# Reading an antibody interface against a TipAS domain

The target is a TipAS antibiotic-recognition domain-containing protein from Chitinimonas arctica, possibly just one domain of it.

Target sequence: MYRQEPSVHQQTGIDPDMMAYIGRAASQFRLSIYARYLDETEMARMRQHYGQNAVEWPPLISQVRGLMASGAAADSPSARELADRWNQLSRPFAGDDAATRQKLRLAMQEAPELLHGTGIDQAMLDYVRAGISSPT

Starting antibody Fv: VH: QVQLVQSGAEVKKPGASVKVSCKASGYTFTSYYMHWVRQAPGQGLEYMGWINPKDGNTNYAQKFQGRVTMTRDTSISTVYMEVRRLRSDDTAVYYCATAENQKFVWGQGTLVTVSS VL: DIVMTQSPSSLSASVGDRVTITCRASQNVMNNLHWYQHEPGKAPKLLIYAASNLAGGVTSRFSGSGSGTDFTLTISTLQPEDFATYYCLQLLSDIFTFGGGTKVDIK

Predicted starting complex, target first:
Amino acid sequence: MYRQEPSVHQQTGIDPDMMAYIGRAASQFRLSIYARYLDETEMARMRQHYGQNAVEWPPLISQVRGLMASGAAADSPSARELADRWNQLSRPFAGDDAATRQKLRLAMQEAPELLHGTGIDQAMLDYVRAGISSPT
Amino acid sequence: QVQLVQSGAEVKKPGASVKVSCKASGYTFTSYYMHWVRQAPGQGLEYMGWINPKDGNTNYAQKFQGRVTMTRDTSISTVYMEVRRLRSDDTAVYYCATAENQKFVWGQGTLVTVSS
Amino acid sequence: DIVMTQSPSSLSASVGDRVTITCRASQNVMNNLHWYQHEPGKAPKLLIYAASNLAGGVTSRFSGSGSGTDFTLTISTLQPEDFATYYCLQLLSDIFTFGGGTKVDIK
Repeated sequence: MYRQEPSVHQQTGIDPDMMAYIGRAASQFRLSIYARYLDETEMARMRQHYGQNAVEWPPLISQVRGLMASGAAADSPSARELADRWNQLSRPFAGDDAATRQKLRLAMQEAPELLHGTGIDQAMLDYVRAGISSPT
Repeated sequence: QVQLVQSGAEVKKPGASVKVSCKASGYTFTSYYMHWVRQAPGQGLEYMGWINPKDGNTNYAQKFQGRVTMTRDTSISTVYMEVRRLRSDDTAVYYCATAENQKFVWGQGTLVTVSS
Repeated sequence: DIVMTQSPSSLSASVGDRVTITCRASQNVMNNLHWYQHEPGKAPKLLIYAASNLAGGVTSRFSGSGSGTDFTLTISTLQPEDFATYYCLQLLSDIFTFGGGTKVDIK
């Protein structure tokens, strides 16, 4: 067992604080992309809720992918139920405002790196959007 | 408040099956996935899979494919997890867990002992 | 399934020590990596979510870092209540996977 204050500028061996630095930069990178589209209030909401409901997203994404692969229509009852859940889980992240949701949609279309490693692609977003589309 | 209450301890012989129940209260049962995790004596936590109580859809970790079945009864807000063809290395405490507000709320655990 | 390799499997430390635990994912999980503390006889307790965010009610002695495949949990000044087993958990895949655990024992 060793205990050591990290020594910056040391280039020998593994440095846990260097790994921490790299990790924080990657997180700030994704937030910096959102900042190109969202105003200050929207960004504050994003930072407050970033990562919330993390345990609910993976099964939901898996089910949506399964429906898409099966050829189920986006407006089928099963697809609409999953899309409603997707919308509910997105509210803390996206807010209640249609304008904010449109900005996020634009961000994901123009900066596909936001979707890297999430299990979500544009086809899935289009599928879910079609299932949520209700005039009321 | 969210609460998950599991059925009592079981002792089984190799080759038998066990079915553990998990009754939920304090939240909308059909709105959240239910997960199962086990821990063998002296071992780490092992994820088994999930069920969507709304539609009954499931997915299982590779190790449990073909031996585990999860079902639910929405009328009593209860999930069931069954392990078939039990072996001695299935001896473990089995936990149900539901995720609300980004953390698991866990059941109290059910000890399943498989011995000859 | 995504494999999580956690190091060390155990360690002995004294109160006041700085403890570092690492976790490596078999594929890029982005920031979908969480840290749990598990005391025998109790439910696992969330410490860190999304790689670096402190869970509510968790002391700031705990911090998390990393992204992608390599992650670190740090306890800056070990306290008597911190002697437990720690797990990383990936939530990118719908089949979650835990690391093998790190048991932190009193020296």

The site is mostly helical, centered on A54 to Q63 and the loop from Y50 to N53. Its flanks include S27, R30, E81, R85 and G117.

Numbering is sequential along each chain. Antibody residues carry VH or VL, and unprefixed residues belong to the target. All structures and binding effects here are computed, not measured in a lab.

## 1. VH Y33->S

Q: VH Y33, in CDR-H1, packs against P59 and L60 and hydrogen-bonds to Q63. What's the binding verdict on VH Y33->S?

A: Strongly unfavorable: predicted binding is far weaker, and no reliable pose emerges. Serine keeps a hydroxyl but probably lacks the reach and surface of the ring.

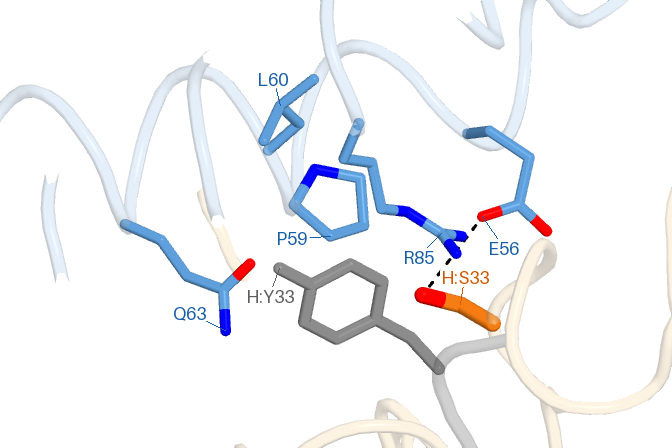
VH Y33->S (old side chain gray, new one orange) near target E56, P59, L60, Q63 and R85 (blue). Dashes in these pictures mark polar contacts in a single prediction; the text goes by what most predictions agree on, which may be fewer bonds.

## 2. VL L92->V

Q: VL L92, in CDR-L3, only grazes P58 and G117. Does VL L92->V undermine what the starting design does well?

A: No, it is predicted to build on it, and becomes the best design so far. Valine still brushes P58, while VL Y49 loses its packing against G51. These contacts don't explain the gain.

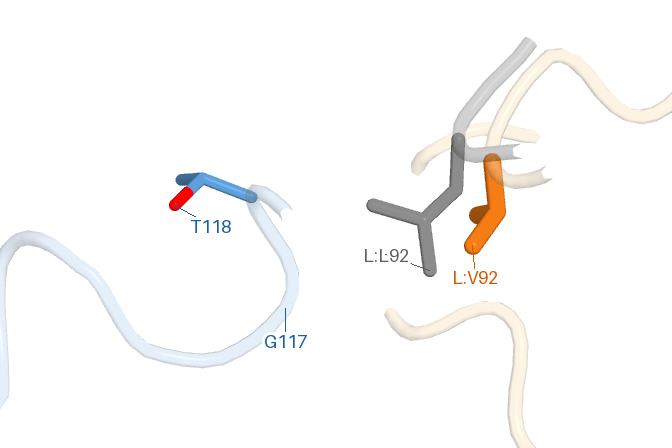
VL L92->V near target G117 and T118.

## 3. VL N31->D

Q: VL N31, in CDR-L1, lightly touches S27 and R30. What happens to binding with VL N31->D?

A: Predicted binding improves, so this change is kept too. The pose shifts, and aspartate forms a salt bridge with R30 and a hydrogen bond to Y50. Adding negative charge beside an arginine, with almost no added bulk, is the likely benefit.

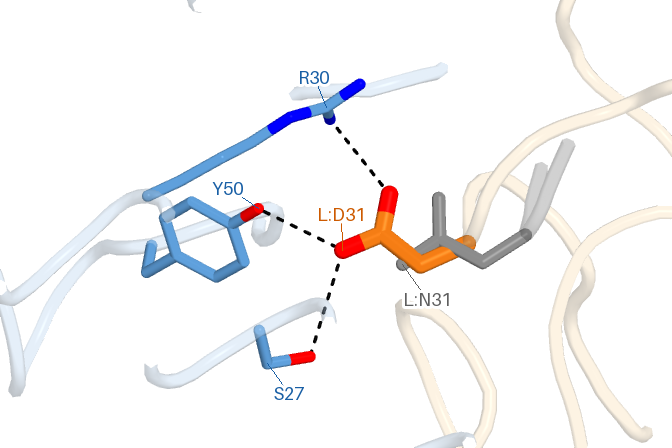
VL N31->D near target S27, R30 and Y50.

## 4. VH K54->Y

Q: VH K54, in CDR-H2, rests against E81. Which way does VH K54->Y shift affinity?

A: Sharply downward, by prediction, with no trustworthy pose. Tyrosine removes a positive charge beside the acidic E81 and replaces a flexible chain with a rigid ring. Either could be costly.

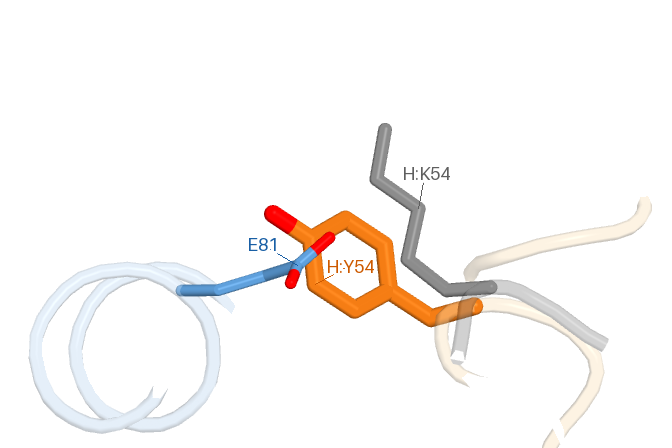
VH K54->Y, laid onto the earlier design's pose, near target E81.

## 5. VH Y33->R

Q: In the best design so far, VH Y33 packs against E56, P59, L60 and Q63, and hydrogen-bonds to Q63 and the L60 backbone. Its own backbone bonds to E56. Does binding go down after VH Y33->R?

A: Yes, predicted binding drops steeply, and the complex cannot be placed with confidence. Arginine is long and can donate hydrogen bonds, but its charged tip probably suits the nonpolar P59 and L60 poorly.

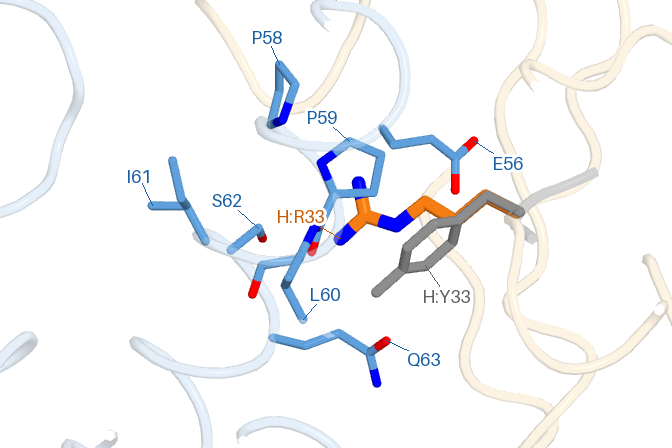
VH Y33->R, laid onto the earlier design's pose, near target E56 and P58 through Q63.

## 6. VH H35->F

Q: VH H35, in CDR-H1, sits against V55. What's the verdict on VH H35->F?

A: Very unfavorable: predicted binding is much weaker. Phenylalanine touches both V55 and P59, but the pose shifts. VH Y33 loses its bond to the L60 backbone, and VH A99 loses contact with V55. The larger ring may gain its packing by displacing its neighbors.

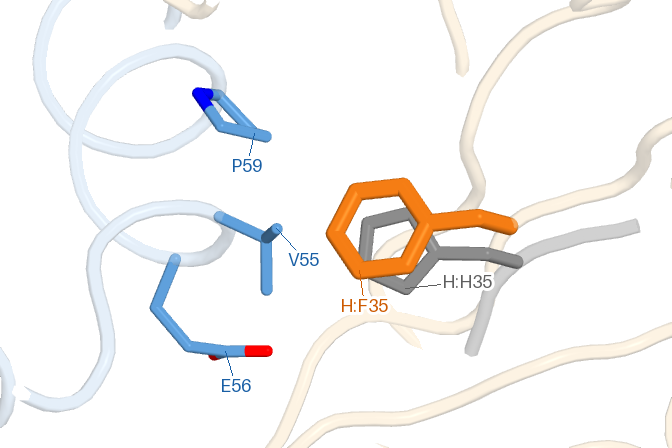
VH H35->F near target V55, E56 and P59.

## 7. VH Y33->G

Q: VH Y33 spans E56, P59, L60 and Q63. Does VH Y33->G undermine the best design so far?

A: Yes, severely, according to the prediction, and no dependable pose is found. Glycine removes the side chain and loosens the backbone. Together with serine and arginine, it suggests that this spot needs tyrosine's broad ring and polar tip.

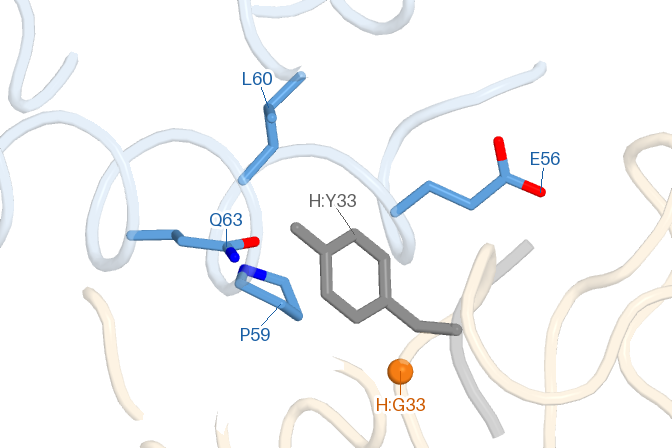
VH Y33->G near target E56, P59, L60 and Q63.

## 8. VH Y32->H and VH A99->G

Q: VH Y32, in CDR-H1, packs against E56, and VH A99, in CDR-H3, against V55. What happens with VH Y32->H and VH A99->G together?

A: Binding is predicted to improve, and both changes join the best design so far. Histidine keeps the E56 contact, glycine only skims V55 and E56, and VH H35 no longer packs against V55. Smaller residues might ease crowding, but the contacts offer no clear explanation, and neither change can be credited alone.

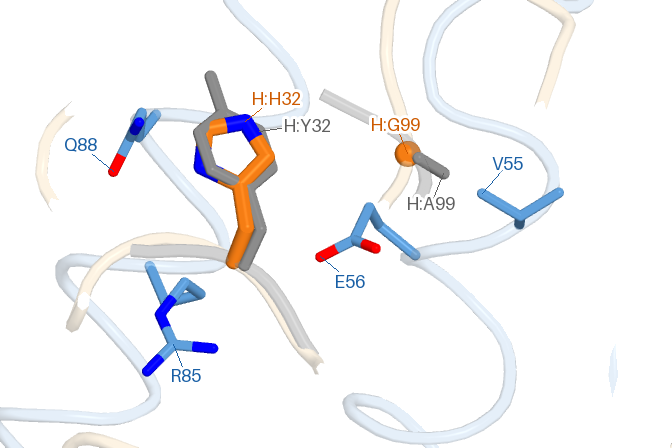
VH Y32->H and VH A99->G near target V55, E56, R85 and Q88.

## 9. VH N57->E

Q: VH N57, in CDR-H2, makes only glancing contact with Q63. Which way does VH N57->E move affinity?

A: Neither way: predicted affinity is about the same, so the change is dropped. Glutamate also just grazes Q63, while VH Y33 picks up contact with R85. The new charge seems to find no partner.

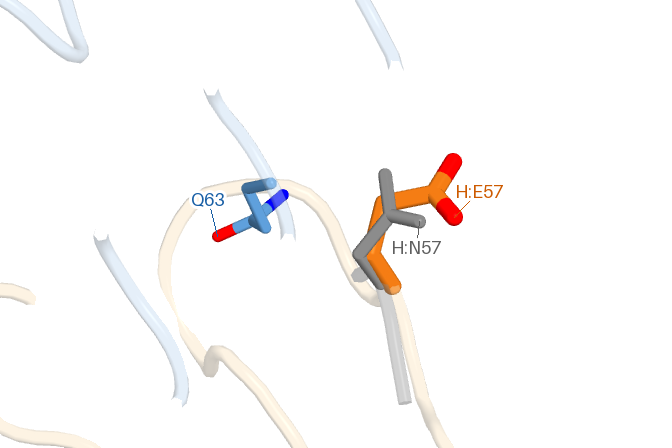
VH N57->E near target Q63.

## 10. VL N53->T

Q: VL N53, in CDR-L2, brushes Y50. Does binding go down after VL N53->T?

A: No, predicted binding stays level, and the asparagine is retained. Threonine makes no consistent contact with the target, which suggests that the original touch contributes little.

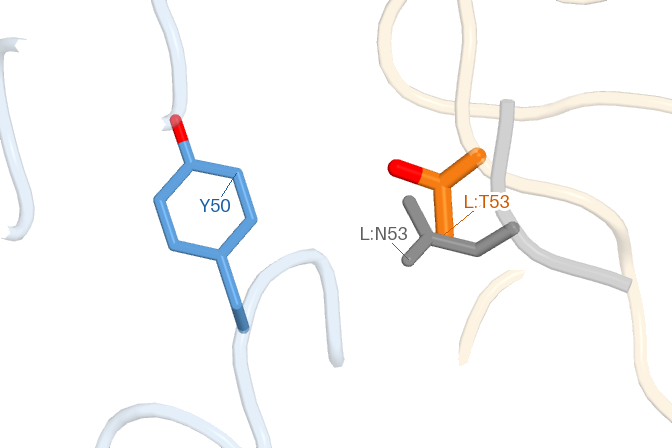
VL N53->T near target Y50.

## 11. VH Q102->E

Q: VH Q102, in CDR-H3, hydrogen-bonds to the Y50 backbone and packs against G51 and Q52. What's the verdict on VH Q102->E?

A: Indifferent: predicted binding hardly changes, and the mutant is set aside. Glutamate loses the hydrogen bond and only skims G51, Q52 and N53. Neighboring VH N101 gains packing against Q52, which may compensate.

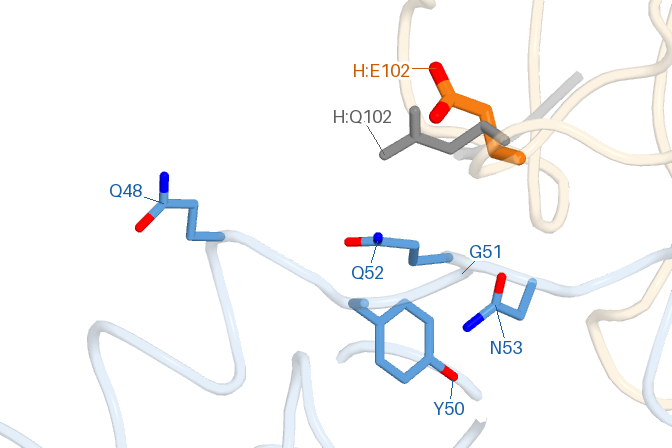
VH Q102->E near target Q48 and Y50 through N53.

## 12. VH Y33->S

Q: With the four kept changes in place, VH Y33 still packs against E56, P59, L60 and Q63 and hydrogen-bonds to Q63. Does VH Y33->S undermine this version?

A: Yes, predicted binding is weaker, though the drop is less severe than in mutant 1. Serine keeps the E56 backbone bond and P59 contact, and adds a hydrogen bond to R85. Elsewhere, VH H35 meets V55 and VH N57 meets Q63, while VH N101 loses its bond to Q52. The gains apparently cannot replace tyrosine's hold on L60 and Q63.

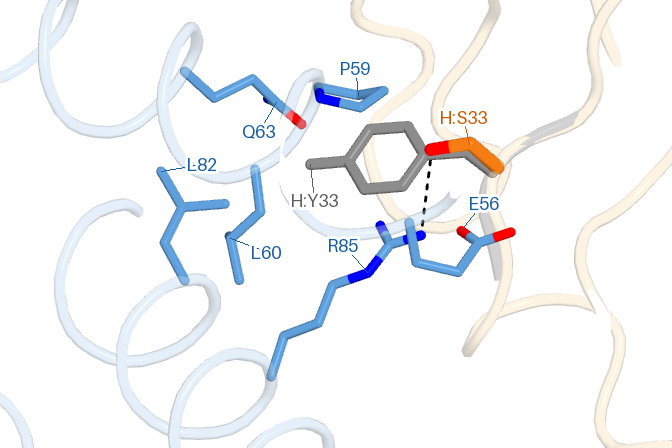
VH Y33->S near target E56, P59, L60, Q63, L82 and R85.

## 13. VH W50->I and VL D94->L

Q: VH W50, in CDR-H2, packs against P59 and Q63. VL D94, in CDR-L3, touches P58 and hydrogen-bonds to S62. What happens with VH W50->I and VL D94->L together?

A: Predicted binding gets far weaker, with no convincing pose. The pair removes a broad aromatic surface and a hydrogen-bond acceptor along the same helix. Either loss, or both, could be responsible.

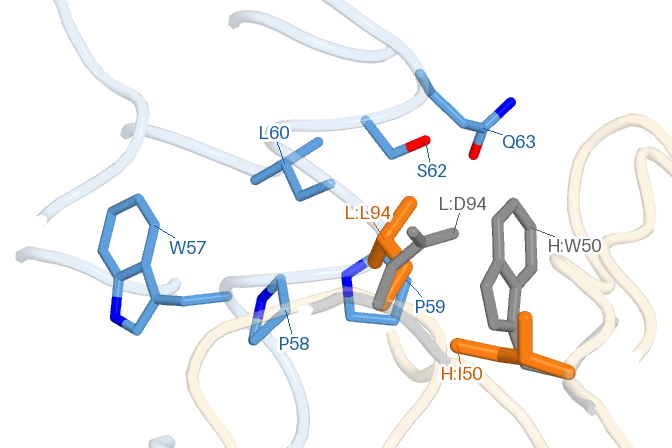
VH W50->I and VL D94->L, laid onto the earlier design's pose, near target W57 through L60, S62 and Q63.

## 14. VH K54->R

Q: VH K54 still lies against E81. Which way does VH K54->R shift affinity?

A: Neither way: affinity is expected to stay roughly unchanged, so lysine remains. Arginine forms a salt bridge with E81 for no net gain. Since tyrosine fares so poorly here, a flexible, positive side chain seems to be what matters.

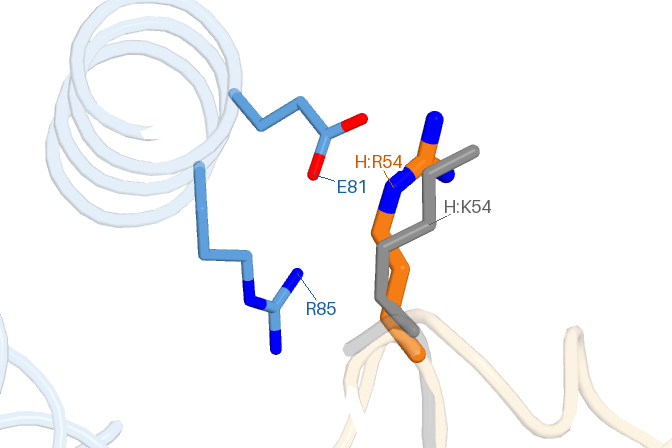
VH K54->R near target E81 and R85.

## What this target wants

The overall best is mutant 8, carrying VH Y32->H, VH A99->G, VL N31->D and VL L92->V. Its modelled interface is confident, and it is predicted to bind far better than the start.

Final design: VH: QVQLVQSGAEVKKPGASVKVSCKASGYTFTSHYMHWVRQAPGQGLEYMGWINPKDGNTNYAQKFQGRVTMTRDTSISTVYMEVRRLRSDDTAVYYCATGENQKFVWGQGTLVTVSS VL: DIVMTQSPSSLSASVGDRVTITCRASQNVMDNLHWYQHEPGKAPKLLIYAASNLAGGVTSRFSGSGSGTDFTLTISTLQPEDFATYYCLQLVSDIFTFGGGTKVDIK

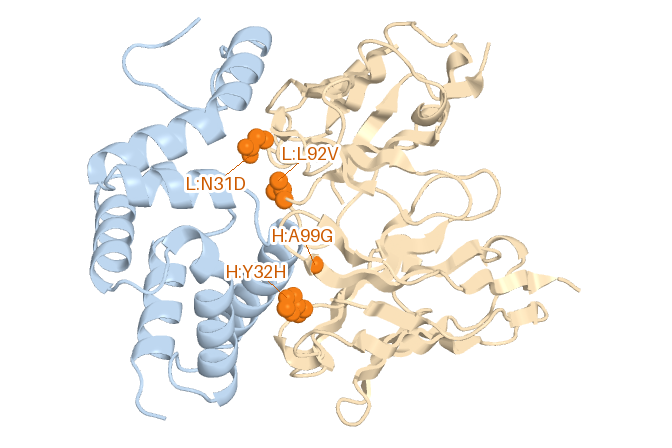
The final complex, with the target pale blue, the antibody pale orange and side chains that differ from the start as orange spheres.

The predictions favor an aromatic center with polar edges. VH Y33 is the best-supported anchor, covering P59 and L60 while hydrogen-bonding to Q63. VH W50 packs alongside it, VH N52 and VH D55 also bond to Q63, and VL D94 bonds to S62. Nonpolar VH F104, VL L91 and VL F96 surround V55, though none is tested here.

At the edges, the predictions favor lysine or arginine at VH 54, facing E81, and aspartate at VL 31. In the final model, that aspartate bonds to S27 and Y50, and its earlier R30 salt bridge is no longer seen. They also favor valine at VL 92 and the pairing of VH H32 with VH G99, for less clear reasons. VH 57, VH 102 and VL 53 tolerate the polar swaps tried.

They disfavor small or positively charged residues at VH 33, phenylalanine at VH 35, tyrosine at VH 54, and replacing VH W50 and VL D94 together with aliphatic side chains.